The target was a putative pterin-4-alpha-carbinolamine dehydratase from Streptomyces.

Target sequence: MAVEPLTDQEIQGRLEQLPGWSFADDQLSRTYVFKGHPQAAGLVAEIATIQEELDHHSDLTLGYNKVGVTVNTHSVGGKVTALDFELAGRIEEIAPQHGARAD

Starting nanobody (VHH), numbered sequentially along the chain: DVQLVESGGGLVQAGGSLRLSCAASGFTFSTYDMYWGRQAPGKGREWVSGISRRARHTAYASSVKGRFTISRDNAKNTLYLQMNNLKPEDTALYYCAKPLSPNSRDDYWGQGTQVTVSS

This is the structural model for those sequences.
């Protein structure tokens, strides 16, 4: 599947569908907050499965009750593409199941 | 030691084809996205084409889309660039590149292989 860098205008438009995600330094990012460590770790494990399915991987951090996600597309020189938004959307779909809080 | 060794360049007439190879060693090739870049005389480096680590996604600069095809063989630790319908403006030193880590913005690249397209 061919991918191309998105323009800043396209990125801002797509971010309207992903409240809680941000764009900076050619990367999309979000932090999810949980009741405790097992819930945060559970999200990381399911994200890893999704990333292998998509052949598209983010930088993940796991704190005690937080998961940080930062992603862009290395194969286009480290720019944001539709693949990054696809990953972000997939994570948004499963995060509530793991107890991710809105704030 | 990381090594990226490009080959397959040469002199070709416009409209011709070349297939570039990049032999990789010193790292786990299959865990890295890879890309080709080029540098024409007197110009800066230009990103040309990239491919995800399992080859499910590819990307091309607009100047080469439809003419070049990137591929990889993870069993052979080799990255390829099939270049068709070559034009004089494709004349450049072509190099393959890998990120310094899977999520790094810095890259390691080889010494390159020269492609010269005569009109």
């Amino acid at each position: 599947m061919a991918v191309e860098p998105l323009t800043d205008q396209e990125i801002q438009g797509r971010l309207e569908q992903l409240p809680g995600w941000s764009f900076a330094d050619d990367q999309l990012s979000r932090t999810y907050v949980f009741k405790g460590h097992p819930q945060a770790a559970g999200l990381v494990a399911e994200i890893a499965t999704i990333q292998e399915e998509l052949d598209h991987h983010s930088d993940l951090t796991l704190g005690y009750n937080k998961v940080g996600v930062t992603v862009n597309t290395h194969s286009v020189g480290g720019k944001v593409t539709a693949l990054d938004f696809e990953l972000a959307g997939r994570i948004e779909e499963i995060a509530p199941q793991h107890g991710a809080r809105a704030d | 030691d990381v090594q990226l060794v490009e080959s397959g360049g040469g002199l070709v007439q416009a409209g011709g084809s070349l297939r570039l190879s990049c032999a990789a060693s010193g790292f786990t090739f299959s865990t890295y996205d890879m890309y080709w870049g080029r540098q024409a005389p007197g110009k800066g480096r230009e990103w040309v084409s990239g491919i995800s680590r399992r080859a499910r996604h590819t990307a091309y600069a607009s100047s080469v889309k439809g003419r070049f095809t990137i591929s990889r063989d993870n069993a052979k630790n080799t990255l390829y660039l099939q270049m068709n319908n070559l034009k004089p403006e494709d004349t450049a030193l072509y190099y393959c590149a890998k990120p310094l880590s899977p999520n790094s913005r810095d890259d390691y690249w080889g010494q390159g292989t020269q492609v010269t397209v005569s009109s």

All structures and binding effects described here were predicted by computer, and none was measured at the bench.

The first variant, His57Arg in CDR2, underperformed the starting design in silico. The binder's histidine had rested against target Met1, Asp55 and Leu83 and hydrogen bonded to the backbone of target Leu54. With arginine, no reliable complex could be modelled. A positive charge near an aspartate looks attractive, but this partly hydrophobic spot may prefer a flat ring to a long, flexible cation. The starting design remained the incumbent.

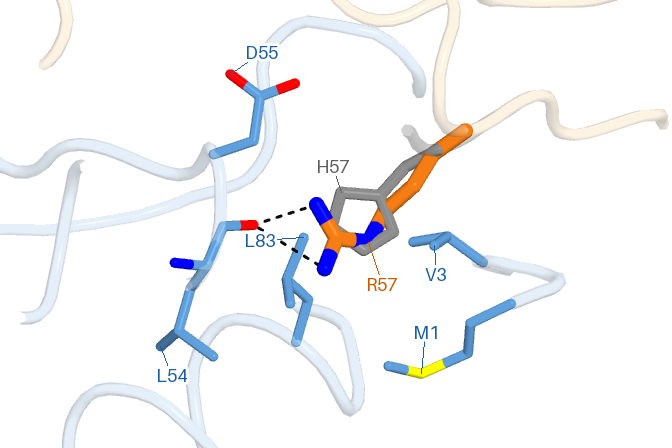
His57Arg, with the old side chain in gray, the new one in orange, and target Met1, Val3, Leu54, Asp55 and Leu83 in blue. In every panel, a dashed line is a polar contact in that particular model; the text counts only contacts that most of the models share.

Arg56Lys + Pro99Lys gave a predicted gain. In CDR2, Lys56 did everything the arginine had done, keeping the hydrogen bonds to target Met1, Glu53 and Asp55 and the packing on Asp55. In CDR3, Pro99 had only grazed target His74, whereas Lys99 lay against it. The contacts pointed toward position 99, although this variant alone could not divide the credit. Both changes went into the new incumbent.

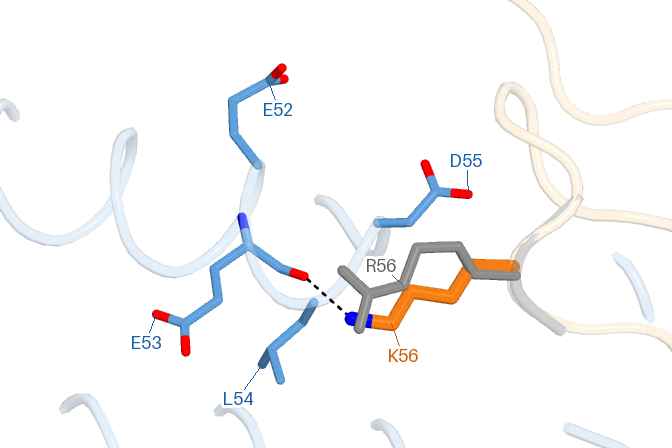
Arg56Lys beside target Glu52, Glu53, Leu54 and Asp55.

Arg54Glu + Lys99Thr produced a large predicted loss and was dropped. The binder's Arg54, in CDR2, had formed a salt bridge with target Asp55 and a hydrogen bond to the backbone of target Glu52, while Lys99 had leaned on target His74. The variant had no trustworthy pose. Glutamate would plausibly be repelled by that acidic patch, and threonine has much less reach than lysine, so either change or both could have been responsible.

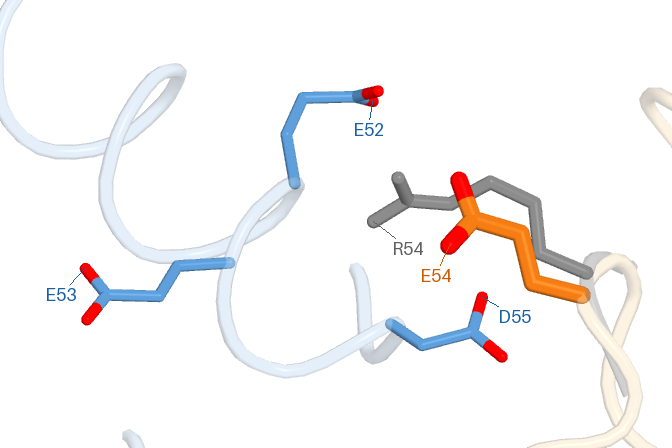
Arg54Glu with target Glu52, Glu53 and Asp55.

Gly50Asn + Ser52Thr, both in CDR2, underperformed badly in silico, and the incumbent stood. Gly50 had made only glancing contact with target Ser75, and Ser52 had hydrogen bonded to target Asp55. The variant could not be placed on the target with confidence. Both changes added bulk, one at a position that had no side chain at all, so crowding was a reasonable guess.

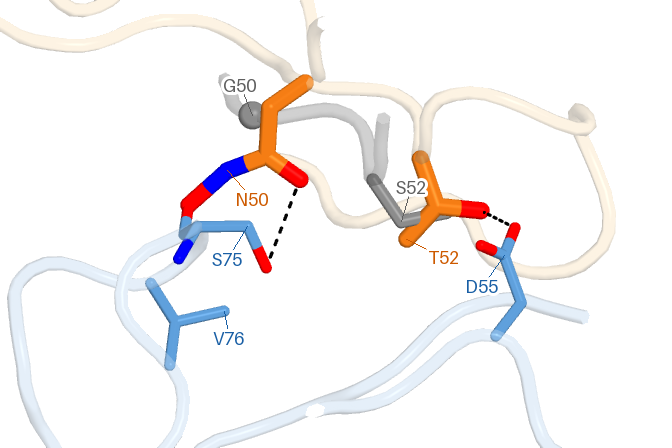
Gly50Asn + Ser52Thr with target Asp55, Ser75 and Val76.

Ser52Tyr on its own brought a large predicted loss and was also rejected. Where the small serine had offered its hydroxyl to target Asp55, the tyrosine variant yielded no dependable complex. Tyrosine has a hydroxyl too, but carries it at the far end of a rigid ring. It was probably too big for the space and unable to put that group where the aspartate could use it.

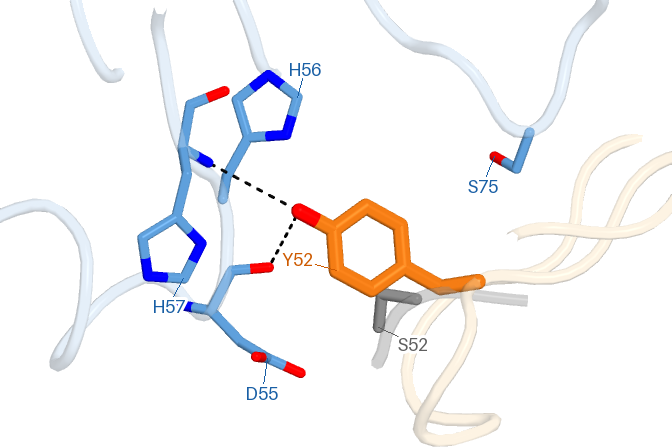
Ser52Tyr with target Asp55, His56, His57 and Ser75.

Tyr35Trp, in CDR1, outperformed the incumbent in silico and replaced it. Tyr35 had only brushed target His74, but the larger indole packed against His74, Ser75 and Gly77 of that target loop. The binder's Lys99 also picked up a hydrogen bond to the backbone of target Gly77, while framework Trp47 gave up its packing on target Ser75. The likely benefit was better coverage of the loop, since small residues such as serine and glycine leave backbone exposed for a broad ring to lie on.

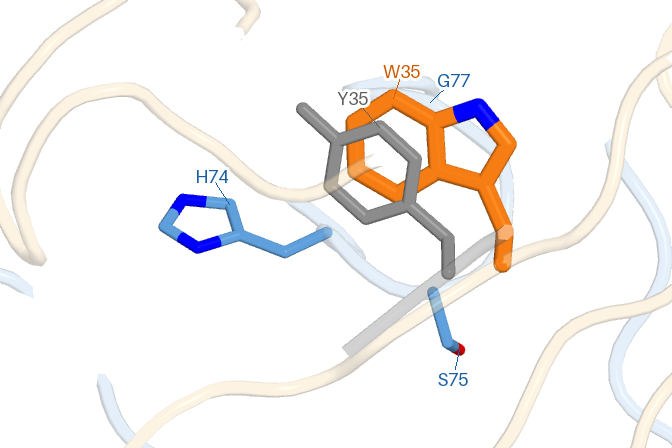
Tyr35Trp with target His74, Ser75 and Gly77.

Met34Thr, next door in CDR1, made no appreciable difference to the prediction and was not kept. Methionine and threonine alike had only marginal contact with target Ser75. This position usually faces into the core of an antibody domain, which would fit its having little influence on the interface.

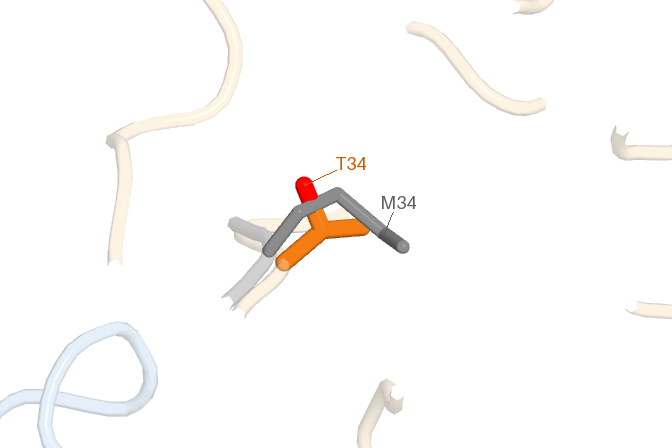
Met34Thr, with no target residue close enough to be drawn.

Lys99Arg came out as a predicted loss, so lysine stayed. Arginine still packed on target His74, but the hydrogen bond to the backbone of target Gly77 was gone. Positive charge alone was evidently not enough. Lysine's compact amino group may fit against this loop better than a wide, flat guanidinium.

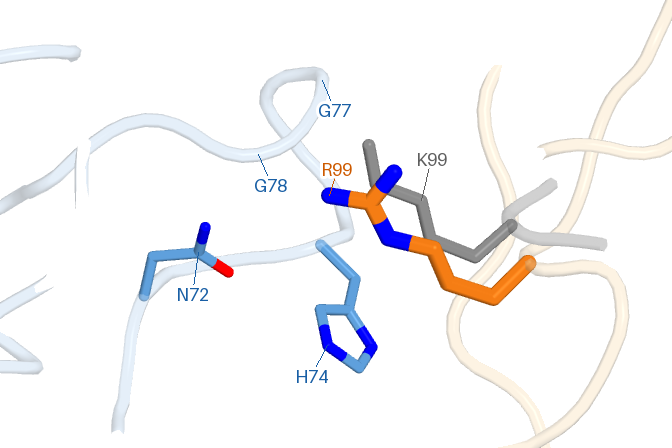
Lys99Arg with target Asn72, His74, Gly77 and Gly78.

Lys99Pro, a return to the starting residue, underperformed by a wide margin in silico and was discarded. Proline packed on target His74 but had no donor to offer the backbone of target Gly77. Its neighbours were affected too: the binder's Trp35 came off target Gly77, and its Asp33 came off target Ser75. Renewed packing of binder Trp47 on Ser75 and a backbone hydrogen bond from binder Ser104 to His74 did not compensate. This variant isolated the value of Lys99, at least with Trp35 present, and suggested that it helped seat the surrounding residues.

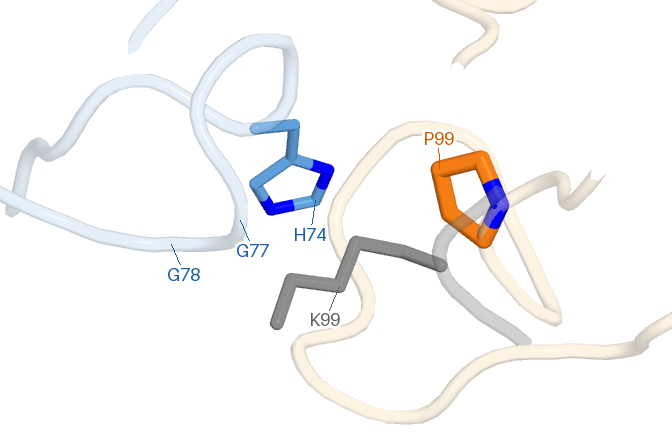
Lys99Pro with target His74, Gly77 and Gly78.

Arg54Gln was about level with the incumbent in silico and was not adopted. Glutamine kept the packing on target Asp55 and the hydrogen bond from its own backbone to that residue. It lost the salt bridges to target Glu52 and Asp55 and the hydrogen bond to the Glu52 backbone, so a positive charge here appeared dispensable. The bond from binder Lys99 to target Gly77 also vanished without an evident cost, a warning against explaining lysine's value by that bond alone.

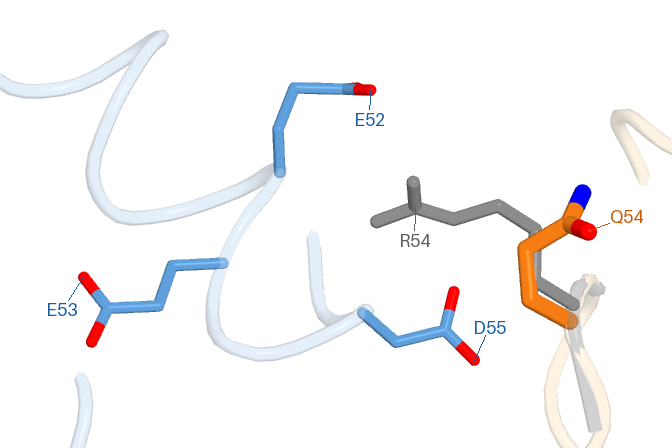
Arg54Gln with target Glu52, Glu53 and Asp55.

Ser52Thr + Lys99Arg led to a predicted loss, and neither change was kept. Thr52 preserved the hydrogen bond to target Asp55, although the binder's His57 stopped packing on that aspartate. Arg99 again lay on target His74 without bonding to Gly77. Because Lys99Arg had already underperformed alone, it could account for the result. Threonine could at least be accommodated at position 52, which cast some suspicion on Gly50Asn in the earlier pair.

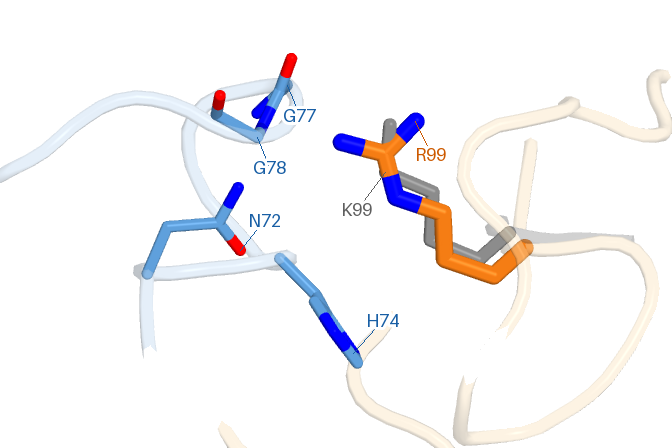
Lys99Arg near target Asn72, His74, Gly77 and Gly78.

Ser52Asn delivered a predicted gain and became part of the incumbent. Serine had hydrogen bonded to target Asp55, and asparagine engaged both the side chain and the backbone of that residue. Contacts also grew along the target's N-terminus: binder His57 packed on Val3, Ala59 packed on Glu4, and the backbone of Tyr60 hydrogen bonded to Glu4. In exchange, binder Arg53 left the target's His57, and binder Arg54 lost its hydrogen bonds to Glu52 and Asp55 while keeping its salt bridges. A small amide probably suited the site by adding polar reach without the bulk of a ring.

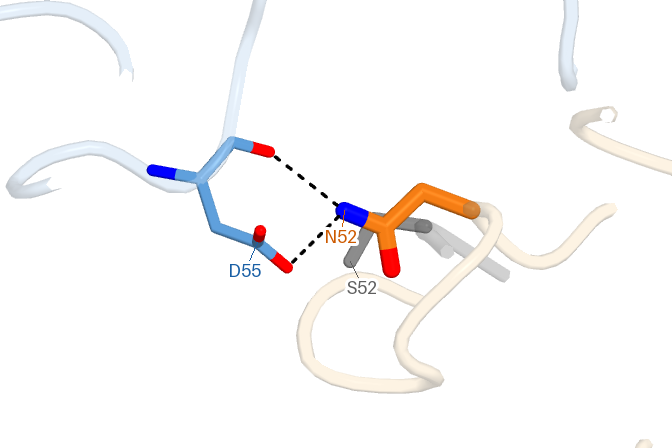
Ser52Asn with target Asp55.

Met34Thr, tried on this new incumbent, was again neutral in silico. Neither side chain did more than skim target Ser75, so there was little at the interface to gain or lose. Methionine stayed.

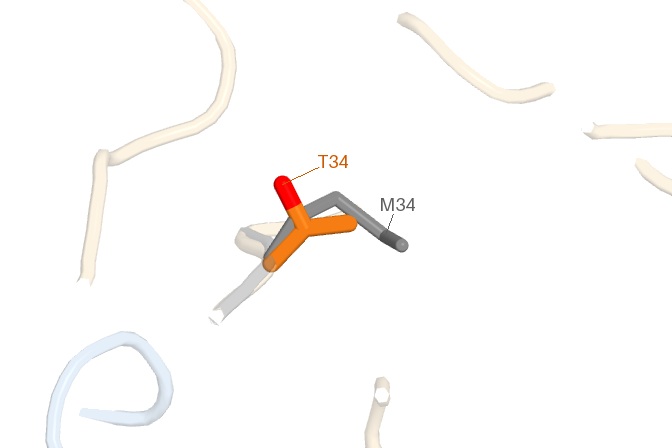
Met34Thr, shown without target residues because none lies near enough.

His57Tyr left predicted binding essentially unchanged, and the incumbent kept histidine. Tyrosine reproduced the packing on target Val3 and Leu83 and the hydrogen bond to the backbone of target Leu54. It also packed on target Asp55, a contact that binder Lys56 lost, and binder Arg105 gained a hydrogen bond to target Gln27. Set beside the arginine result, this suggested that the site wanted an aromatic ring able to hydrogen bond, and that either of these would serve.

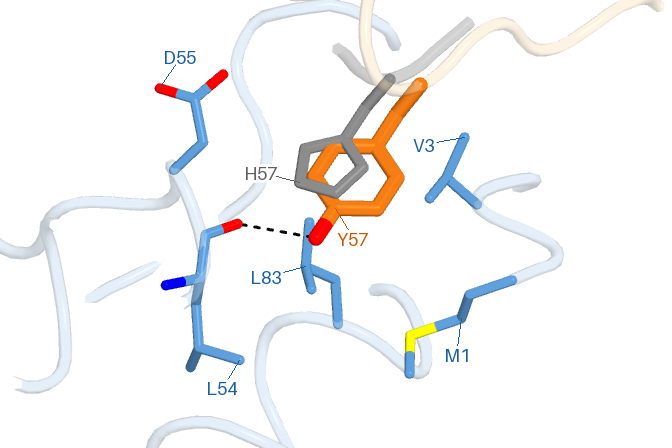
His57Tyr with target Met1, Val3, Leu54, Asp55 and Leu83.

With His57Ile + Lys99Asn, the predicted loss was large, and the pair was set aside. No credible pose emerged, leaving only the old contacts to reason from. An isoleucine side chain could not replace histidine's hydrogen bond to target Leu54. Asparagine may have been too short to lie along target His74 and reach Gly77 as lysine had. The two effects could not be separated.

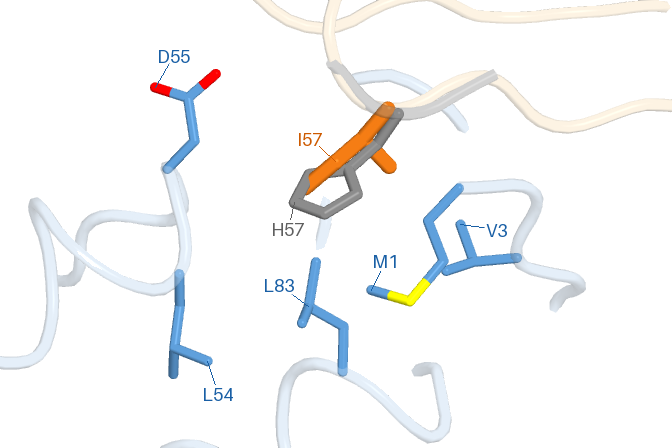
His57Ile with target Met1, Val3, Leu54, Asp55 and Leu83.

Arg54Tyr + Lys99Glu heavily underperformed the incumbent in silico and went no further. Arg54 had formed salt bridges with target Glu52 and Asp55, and Lys99 had contacted target His74 and Gly77, but the variant's binding mode was uncertain. Since glutamine had been tolerated at position 54, lost charge there seemed an insufficient explanation. Tyrosine's bulk may have hurt, as may a carboxylate at position 99, which cannot donate a hydrogen bond to a backbone carbonyl.

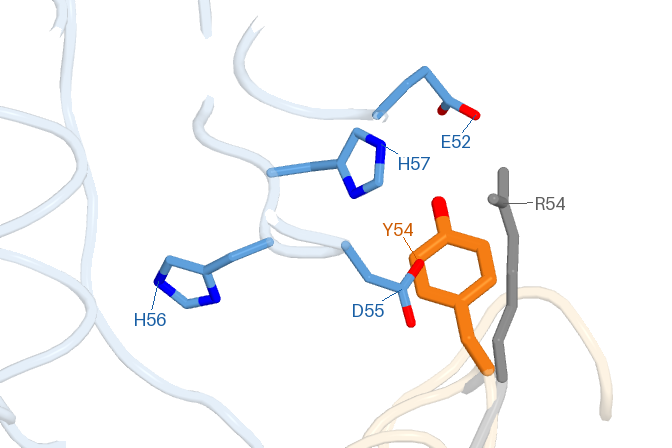
Arg54Tyr, with the variant laid onto the earlier design's pose, beside target Glu52, Asp55, His56 and His57.

Trp35Tyr, which restored the starting residue, resulted in a predicted loss. Tryptophan had covered target His74, Ser75 and Gly77, whereas tyrosine packed only on Gly77, and binder Lys99 lost its hydrogen bond to that glycine. Backbone hydrogen bonds appeared from binder Lys56 to target Met1 and from binder Thr58 to target Met1 and Val3, but they did not make up the difference. Trp35 was retained, having now beaten tyrosine in two backgrounds.

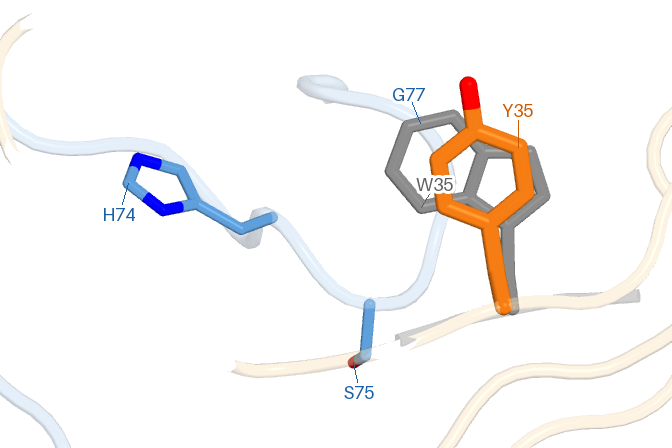
Trp35Tyr with target His74, Ser75 and Gly77.

Trp35Tyr + Lys99Pro underperformed severely in silico, leaving the incumbent in place. The pair removed two side chains that had held the target loop from His74 to Gly77, and no convincing complex was found. That agreed with the losses from each reversion alone. Asn52 and Lys56, both still present, were apparently unable to make up for them.

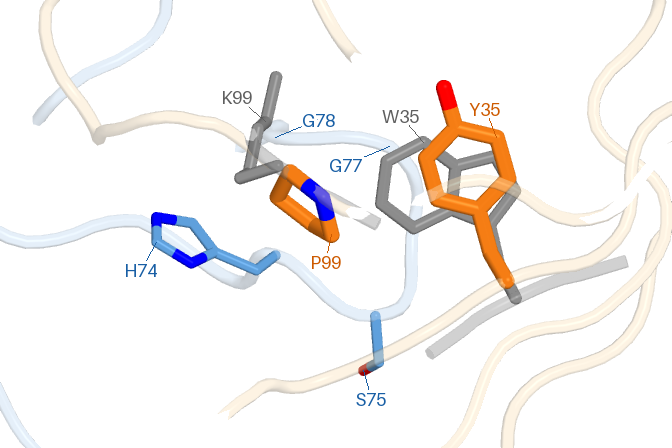
Trp35Tyr + Lys99Pro with target His74, Ser75, Gly77 and Gly78.

Ala59Arg + Lys99Gln registered a large predicted loss and was not carried forward. Ala59, in CDR2, had packed on target Val3 and Glu4. Arginine spread across target Ala2, Val3, Thr73 and Val76 and hydrogen bonded to Ser75. Gln99 packed on target His74 and hydrogen bonded to it, but no longer bonded to Gly77. Meanwhile binder His57 lost target Val3, and target Glu4 lost both its hydrogen bond with binder Tyr60 and its salt bridge with binder Lys65. The arginine may have displaced the target's N-terminus, but replacing Lys99 could also have explained the outcome. Either way, new contacts at the changed positions did not guarantee a better design.

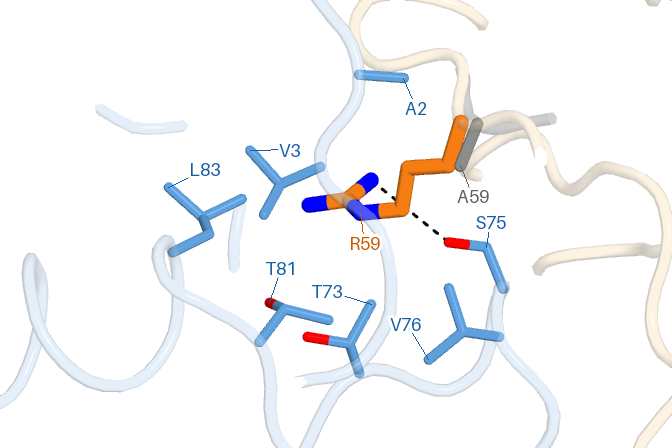
Ala59Arg with target Ala2, Val3, Thr73, Ser75, Val76, Thr81 and Leu83.

The best design overall was the incumbent carrying Tyr35Trp + Ser52Asn + Arg56Lys + Pro99Lys. It showed a large predicted gain over the starting nanobody, and its interface was modelled with moderate confidence.

Final sequence: DVQLVESGGGLVQAGGSLRLSCAASGFTFSTYDMWWGRQAPGKGREWVSGINRRAKHTAYASSVKGRFTISRDNAKNTLYLQMNNLKPEDTALYYCAKKLSPNSRDDYWGQGTQVTVSS

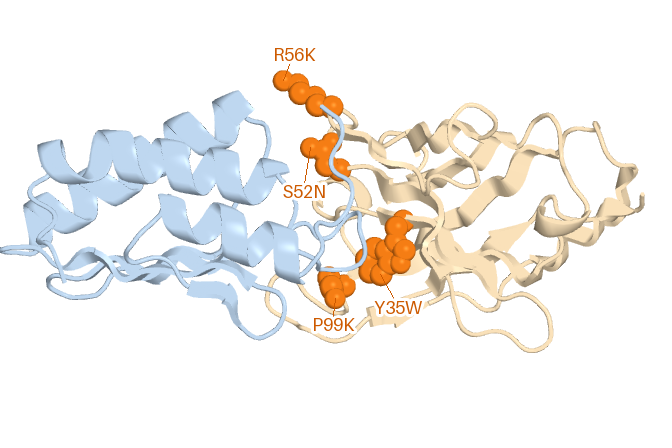
The whole final complex, with the target in pale blue, the binder in pale orange, and the side chains that differ from the start as orange spheres.

Taken together, the predictions favored a binder that held both the target loop from His74 to Gly77 and the acidic patch around target Asp55. On the loop, they preferred the broad ring of tryptophan at binder position 35 and lysine at 99, with binder Asp33 and Trp47 packing alongside. Every variant that replaced Lys99 underperformed, even when the replacement was arginine. At target Asp55, they favored a small hydrogen-bonding side chain at binder position 52, with asparagine the best of those tried.

Other binder positions allowed more choice. Position 54 accepted arginine or glutamine, and position 57 accepted a polar aromatic, histidine or tyrosine, against target Val3, Leu54 and Leu83. Lys56 packed on target Asp55, but that change was never tested alone. Binder Ala59, Tyr60 and Lys65 held the target's N-terminus in the final model, and threonine at 34 offered nothing.

The clearest things to avoid in silico were tyrosine at 52, arginine at 57, and giving up Trp35 or Lys99. Asparagine at 50, glutamate or tyrosine at 54, isoleucine at 57 and arginine at 59 appeared only in pairs with large predicted losses, so they deserve caution, although their individual effects remained unknown.